# Editing a minibinder against a DUF370 protein

The target is a DUF370 domain-containing protein from Tissierellia, possibly one domain of the full protein. Its site combines strands, flanking helices and loops, and the binder is an 82-residue minibinder.

Target sequence: MLIHIGDNISIEEKDIIVILNKKTVDESKINSAYIDYLIKNNYLVNNVDEINTYIISKTRNTKSKNKNKKKDLIKLYVSNISSNSLLKRSKGLDRREKYGQ

Starting binder: MSEEELAKMMTEILERVAKVGGRMESKRGIAFIYGPGSPEKARKLIERMMKEVEEMEDEEKRSYLMAFLDELMEAVEEAESQ

Modelled complex:
């Protein structure tokens, strides 16, 4: 099942490791340092003007192995959609998923 | 502390919990949405990791990781109470 996180990006539900509320991250030295480390080390794959949620997902290319790419790594996404709204989408409770906005 | 070492440990913890925990949400804004496991399996794993972290000599690193594991345990408890 795909979850639309905005920015014309959709992520397979099974590839999502964790979803983190930005406000909660900002209130935690541990979580903020972790996110900052991921950004500084080029794990961030998109950008939005107003970050409300962080999503950490795994790379799905297990079949391609690491022939030409040594990074079998996680990816960090940012979204302006609230974590509560993303969680409702993952439950499938909102049948009227619409892109944009 | 070494940011690199701490970040590596936190990533490993998150990956392990996601593999066994099933769907769990905390009120503090940490959520796992996919997993074949259960909150009971996540609880056992987190308890084991807490024992390992408790043996660490670095007090600052130990304190950070224990606080993180405690937050994950809250997600387990919320999933079990729902």
């Amino acid at each position: 099942m795909l979850i639309h996180i905005g920015d014309n990006i959709s992520i397979e539900e099974k590839d999502i490791i964790v979803i983190l509320n930005k406000k909660t991250v900002d209130e935690s030295k541990i979580n903020s340092a972790y996110i900052d480390y991921l950004i500084k080390n080029n794990y961030l794959v998109n950008n939005v003007d107003e970050i409300n949620t962080y999503i950490i997902s795994k790379t799905r290319n297990t079949k391609s192995k690491n022939k030409n790419k040594k990074k079998d790594l996680i990816k960090l996404y940012v979204s302006n959609i609230s974590s509560n709204s993303l969680l409702k989408r993952s439950k499938g409770l909102d049948r009227r998923e619409k892109y944009g906005q | 502390m070494s940011e690199e070492e701490l970040a590596k440990m936190m990533t490993e913890i998150l990956e392990r919990v996601a593999k066994v925990g099933g769907r769990m949400e905390s009120k503090r804004g940490i959520a796992f949405i996919y997993g074949p496991g259960s909150p009971e399996k996540a609880r056992k794993l987190i308890e084991r990791m807490m024992k390992e972290v408790e043996e660490m000599e670095d007090e600052e690193k130990r304190s950070y990781l224990m606080a993180f594991l405690d937050e994950l345990m809250e997600a387990v408890e919320e999933a079990e109470s729902q």

All structures and binding effects here are computed, not measured in a laboratory.

At the start, the binder's first helix lies against target Ile17, Tyr34 and Tyr37, while a binder loop runs along the target strand around Ile19. Each step edits the baseline, the best binder so far.

## 1. Glu15Lys and Glu25Leu

Glu15Lys with Glu25Leu seems to leave predicted affinity about intact. On the first helix, Lys15 touches target Ile17 as glutamate did. In the loop, Leu25 keeps the contact with target Leu87 but gives up the salt bridge to Lys91, while binder Arg23 gains one to target Glu13. These changes may offset each other. Neither edit is kept.

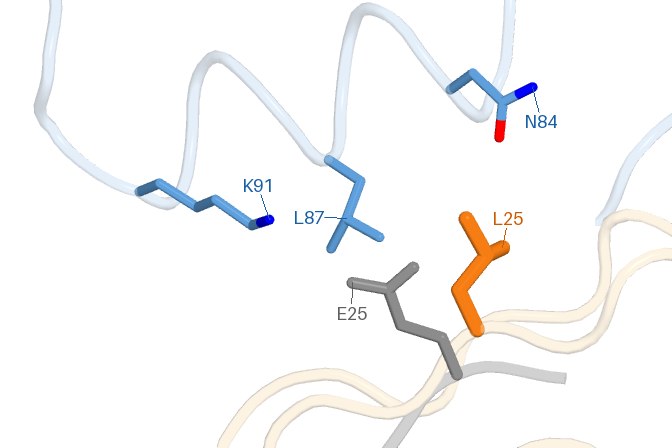
Glu25Leu near target Asn84, Leu87 and Lys91, with the old side chain gray, the new one orange and target residues blue. Each close-up shows one of several predicted models, with close polar atoms joined by dashes; the description keeps to bonds found in a majority of the models.

## 2. Ala31Val and Phe32Leu

Next come Ala31Val and Phe32Leu. Predicted verdict: loss. Loop position 31 loses its backbone hydrogen bond to target Ile19, and position 32 moves from target Val18 to Ile19 and Leu87. Binder residues 30 and 33 also lose contacts, suggesting that the loop slips along the strand. The baseline stands.

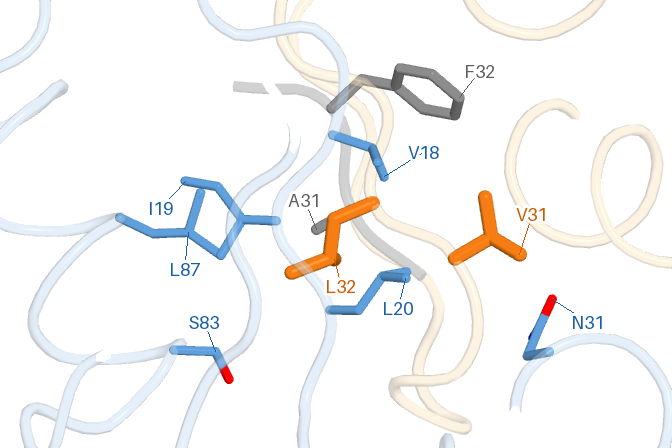
Ala31Val and Phe32Leu near target Val18, Ile19 and Leu87, with the old binder laid onto the new pose.

## 3. Arg23Lys

For Arg23Lys, the model expects binding to fall. This loop arginine hydrogen-bonds to target Ser90 and the Leu87 backbone, and rests against Lys91. Lysine instead reaches target Glu13 and the Ser90 backbone. The charge is unchanged, so arginine's broad head, with its several hydrogen-bond donors, probably matters. Arg23 stays.

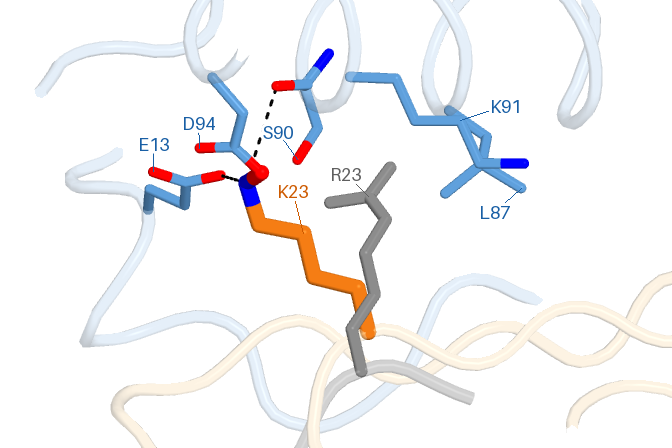
Arg23Lys near target Glu13, Leu87, Ser90 and Lys91.

## 4. Glu4Asn

Glu4Asn seems to diminish predicted affinity. Early in the first helix, glutamate lies against target Tyr37. The shorter asparagine leaves that ring for target Asn41 and a hydrogen bond to Tyr43, and binder Ala18 loses target Ile17. The new contacts apparently do not repay the lost packing, and the edit is dropped.

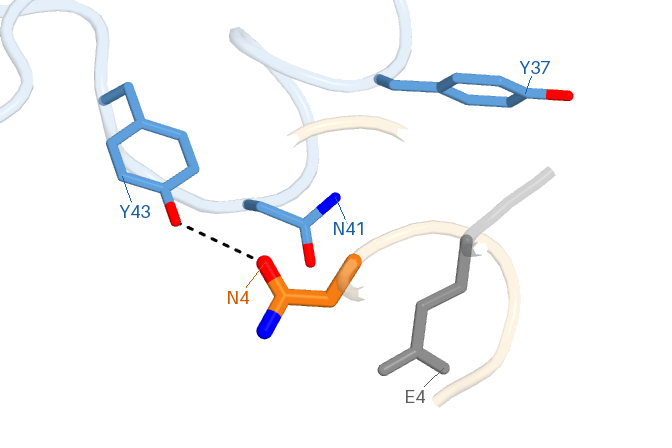
Glu4Asn near target Tyr37, Asn41 and Tyr43.

## 5. Tyr64Arg

This step tests Tyr64Arg. Predicted verdict: neutral. On the third helix, tyrosine rests on target Ile30, which arginine only grazes. That ring contact appears to contribute little, and the baseline is unchanged.

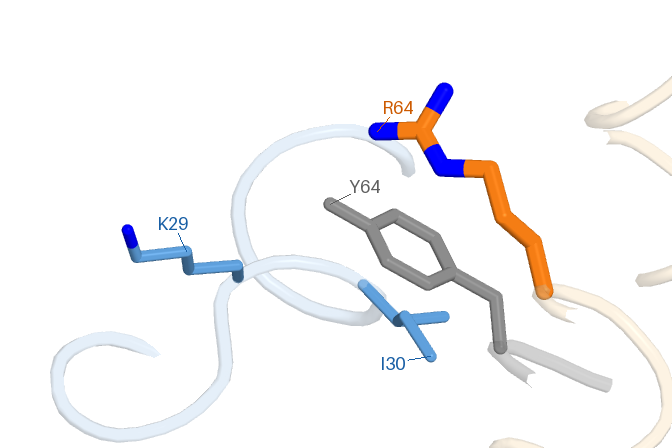
Tyr64Arg near target Lys29 and Ile30.

## 6. Thr11Met and Glu15Met

For Thr11Met with Glu15Met, the model expects binding to fall sharply. Met11 touches target Tyr34, Tyr43 and Ile74 but lacks threonine's hydrogen bond to Tyr34. Met15 leaves target Ile17 for Asp72 and Ile74, and binder Arg23 loses its bond to the target Leu87 backbone. Two long side chains may displace the first helix. Both are discarded.

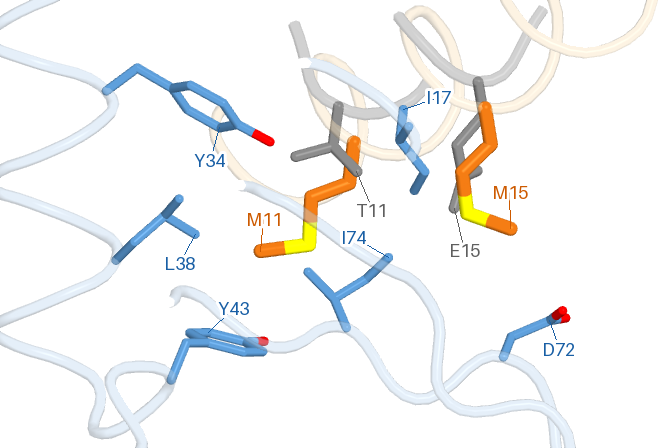
Thr11Met and Glu15Met near target Ile17, Tyr34, Tyr43, Asp72 and Ile74.

## 7. Glu4Asp and Tyr34Phe

Glu4Asp with Tyr34Phe seems to weaken predicted binding. Asp4 still meets target Tyr37, but in the loop, Phe34 leaves target Glu13 and Lys14 and merely brushes Ile17. Binder Met10, Ala18 and Arg23 lose contacts too. Either the shorter acid or the missing hydroxyl could be responsible, and neither edit is kept.

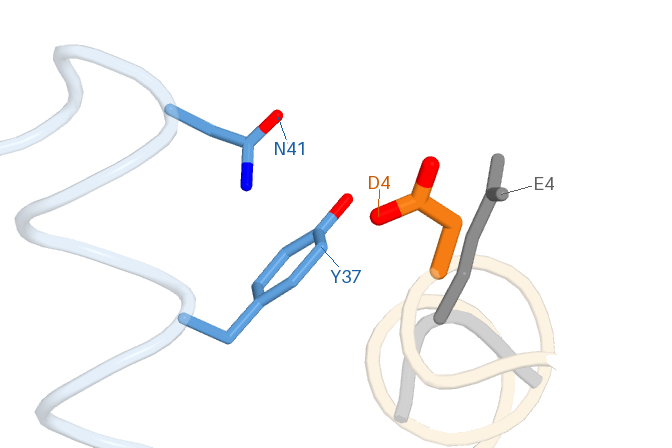
Glu4Asp near target Tyr37 and Asn41.

## 8. Tyr34Lys

Tyr34Lys is tried alone. Predicted verdict: neutral. Lysine gives up tyrosine's packing on target Glu13 and Lys14, only skimming Glu13, while binder Glu15 gains a salt bridge to target Lys58. The ring looks dispensable, though that bridge may mask a cost. The baseline stands.

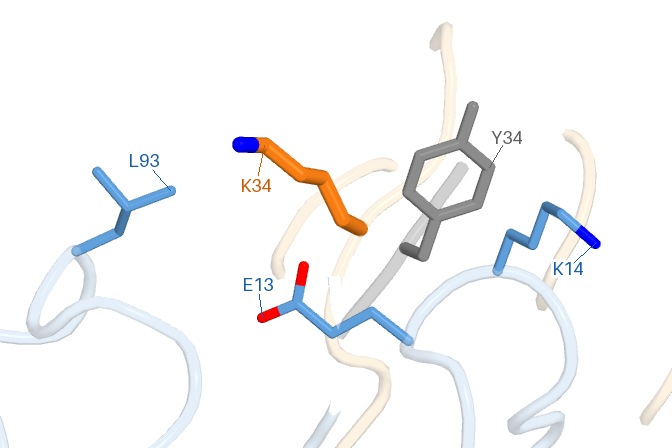
Tyr34Lys near target Glu13, Lys14 and Leu93.

## 9. Ala7Pro

For Ala7Pro, the model expects binding to fall. Both residues sit against target Tyr34 and Tyr37, so the contacts do not explain the loss. Proline lacks the backbone hydrogen that a helix uses for bonding and probably strains the first helix. Ala7 stays.

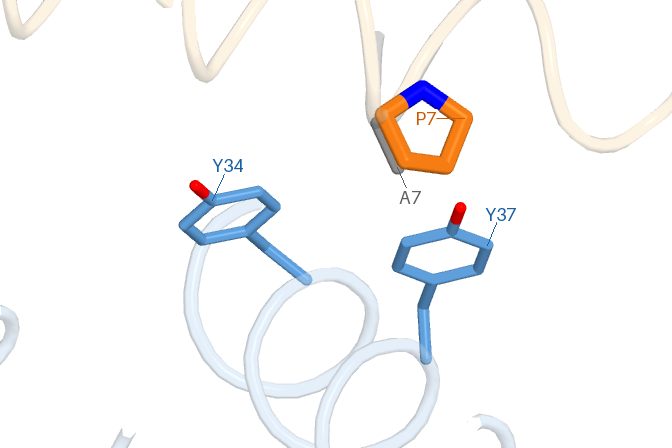
Ala7Pro near target Tyr34 and Tyr37.

## 10. Glu15Asn

Glu15Asn seems to leave predicted affinity about where it was. Glutamate lies on target Ile17, whereas the shorter asparagine hardly reaches Ile17 or Lys58. As step 1 also suggests, this position does not need an acid. The baseline is retained.

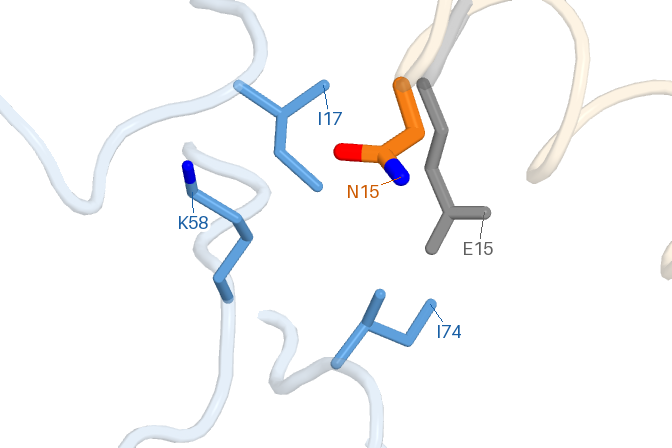
Glu15Asn near target Ile17, Lys58 and Ile74.

## 11. Met10Leu and Glu15Pro

Next are Met10Leu and Glu15Pro. Predicted verdict: large loss. The baseline's Met10 meets target Ile30 and Tyr34, and Glu15 meets Ile17, but the variant has no reliable pose to compare. A proline within the first helix is a plausible cause, though leucine may contribute. Both are dropped.

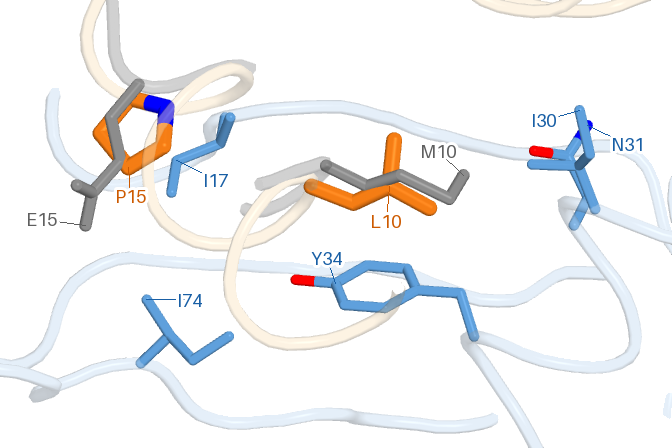
Met10Leu and Glu15Pro with target Ile17, Ile30 and Tyr34.

## 12. Arg28Tyr and Ile33Asn

For Arg28Tyr with Ile33Asn, the model expects binding to fall. Loop position 28 trades a backbone hydrogen bond with target Thr24 for packing on Asn31. Ile33 had touched target Glu13, Ile16, Ile19 and Ser90, while polar Asn33 holds no lasting contact. The first helix also loses packing. Uncovering the two target isoleucines may explain part of the cost. The baseline stands.

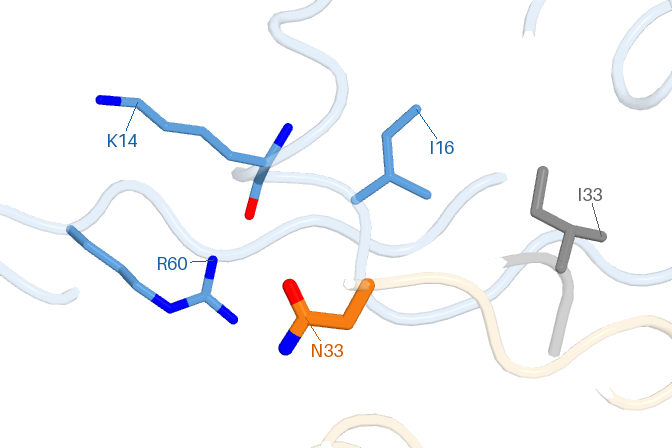
Ile33Asn near target Lys14, Ile16 and Arg60, with the old binder laid onto the new pose.

## 13. Thr11Phe and Ala67Trp

Thr11Phe with Ala67Trp seems to diminish predicted affinity greatly. Thr11 bonds to target Tyr34 and touches Ile74, while Ala67, on the third helix, just reaches target Ile30. With both enlarged, no dependable pose emerges. Crowding by either ring is plausible, and neither is kept.

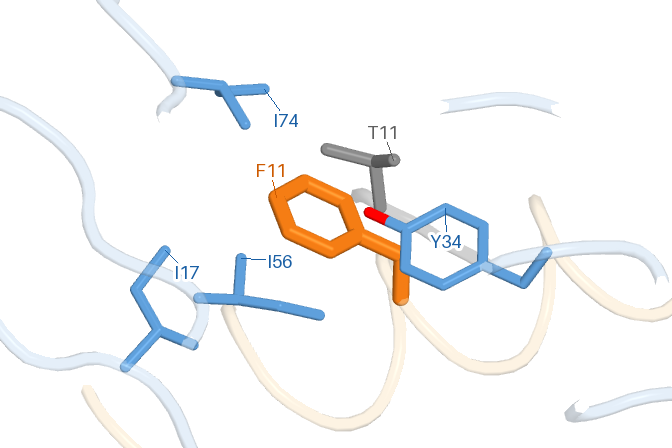
Thr11Phe with target Ile17, Tyr34, Ile56 and Ile74.

## 14. Met10Lys and Ile33Trp

This step pairs Met10Lys and Ile33Trp. Predicted verdict: large loss. Lys10 still touches target Tyr34 but swaps packing on Ile30 for a hydrogen bond to its backbone. Trp33 keeps isoleucine's partners and adds target Leu87, while binder Arg23 loses its bond to that residue. A charge amid hydrophobic groups or an oversized ring could outweigh the new contacts. Both are discarded.

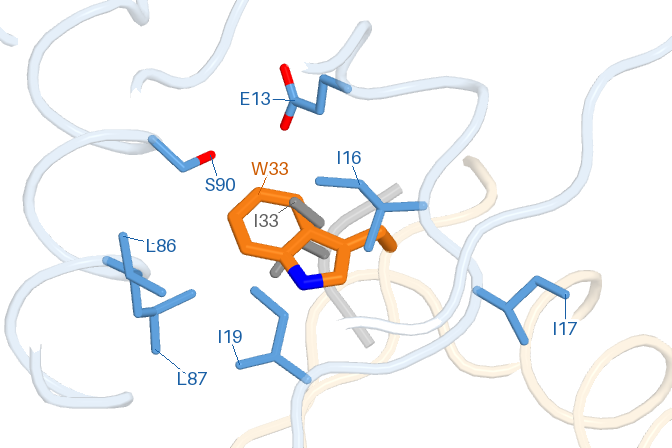
Ile33Trp near target Glu13, Ile16, Ile19, Leu87 and Ser90.

## 15. Phe32Asn

For Phe32Asn, the model expects binding to fall sharply. Phenylalanine covers target Val18, whereas asparagine only brushes Ile17 and Leu87. The hydrogen bonds from binder Gly29 to target Asn21 and from binder Arg23 to target Leu87 also vanish. This single edit suggests that the hydrophobic ring anchors the surrounding loop. Phe32 stays.

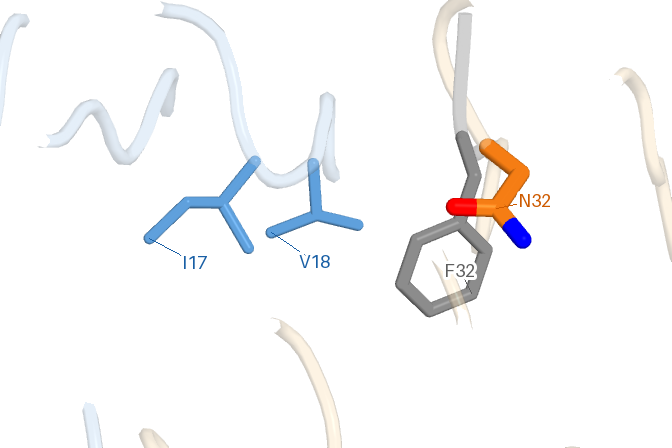
Phe32Asn near target Ile17 and Val18.

## 16. Glu4Lys and Ala31His

Glu4Lys with Ala31His seems to enhance predicted affinity. Lys4 keeps the contact with target Tyr37. His31 preserves the backbone bond to target Ile19 and the contact with Leu87, and adds packing on Ile19. Target Ile30 exchanges binder Met10 for Ala67. Fuller packing along the strand may help, but the credit cannot be divided. Both edits enter the baseline.

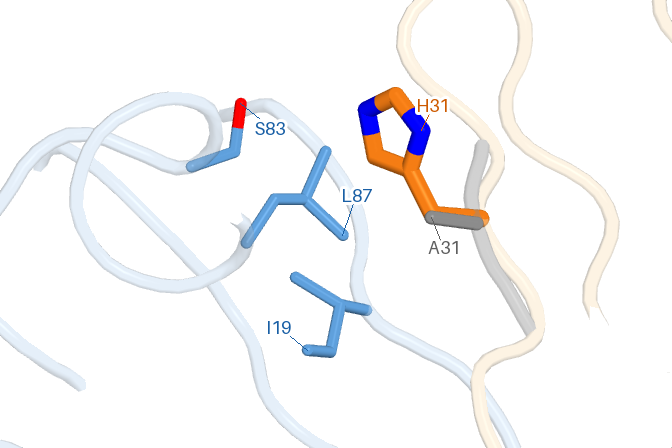
Ala31His near target Ile19, Ser83 and Leu87.

## 17. Ala18Val and Tyr34Leu

Next come Ala18Val and Tyr34Leu. Predicted verdict: large loss. Val18 meets target Ile17 more loosely than alanine did, and Leu34 leaves target Glu13 and Lys14 without finding a stable partner. The first helix's contacts rearrange, with Ala7 losing target Tyr34. Since lysine was tolerated at binder position 34, branched valine is a suspect, though it is not isolated. Neither edit is kept.

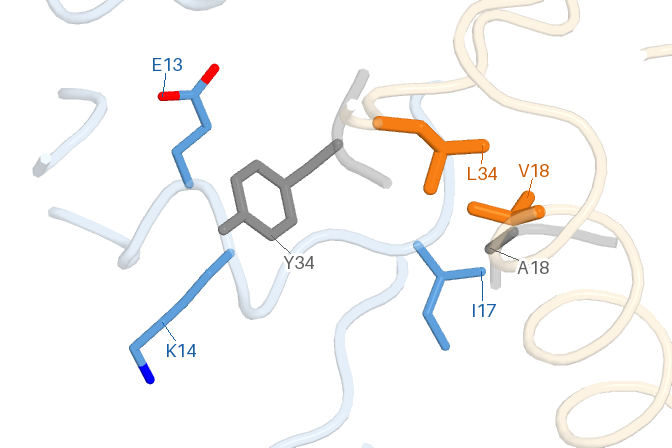
Ala18Val and Tyr34Leu near target Glu13, Lys14 and Ile17.

## 18. Lys61Leu

For Lys61Leu, the model expects binding to rise. Neither side chain at this third-helix position makes lasting contact with the target, although target Ile30 returns from binder Ala67 to Met10. The effect is presumably indirect, perhaps through steadier packing within the binder. Leu61 joins the baseline.

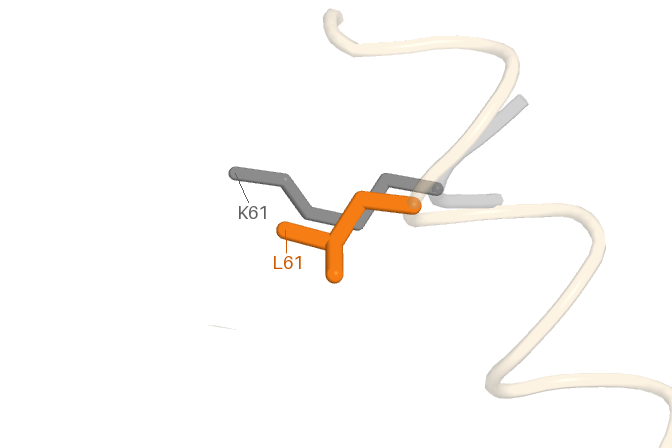
Lys61Leu, with no target residue close enough to be drawn.

## 19. Ala18Ser and Ile33Leu

Ala18Ser with Ile33Leu seems to diminish predicted affinity. Ser18 still touches target Ile17, and Leu33 keeps target Glu13, Ile16 and Ile19 while adding Leu87. Binder Glu15 even gains a salt bridge to target Lys58. The contacts offer no explanation, though serine's polarity or leucine's different branching may fit less well. Both are dropped.

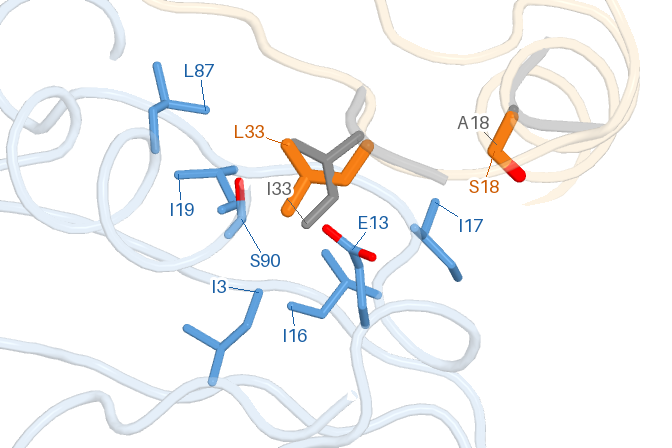
Ala18Ser and Ile33Leu near target Ile16, Ile17, Ile19 and Leu87.

## The best design and what the target favors

The best design carries Glu4Lys, Ala31His and Lys61Leu. It is predicted to bind far better than the start, with a confidently modelled interface.

Final binder: MSEKELAKMMTEILERVAKVGGRMESKRGIHFIYGPGSPEKARKLIERMMKEVEEMEDEELRSYLMAFLDELMEAVEEAESQ

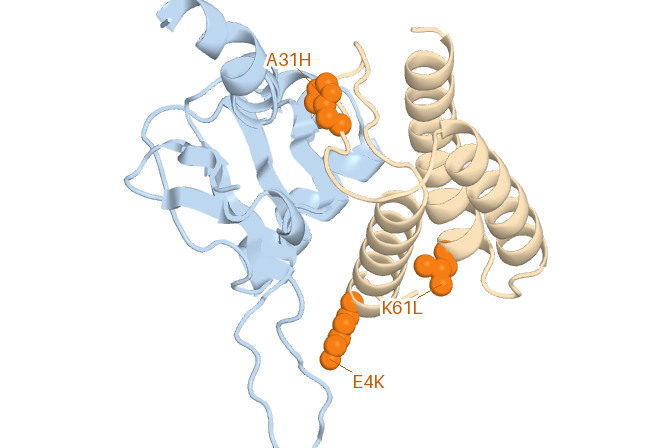
The whole final complex, with the target pale blue, the binder pale orange and the changed side chains as orange spheres.

The predictions favor a binder loop held against the target strand by backbone hydrogen bonds, from Gly29 to target Asn21 and from His31 to target Ile19. Single edits support a large hydrophobic ring at binder position 32, over target Val18, and arginine at 23, beside target Leu87 and Ser90. Paired edits point less firmly to histidine at binder position 31 and isoleucine at 33, against target Ile16 and Ile19.

On the first helix, the predictions favor a long side chain at 4 and alanine at 7 against target Tyr37, methionine at 10 and threonine at 11 against target Tyr34, and alanine at 18 against target Ile17. The evidence for 10, 11 and 18 comes only from pairs. Binder positions 15, 34 and 64 accept some polar replacements, and leucine at 61 helps without steadily touching the target.

The predictions disfavor proline in the first helix, bulk at binder position 11, small polar residues at 32 or 33, and edits that add contacts while displacing the loop or helix.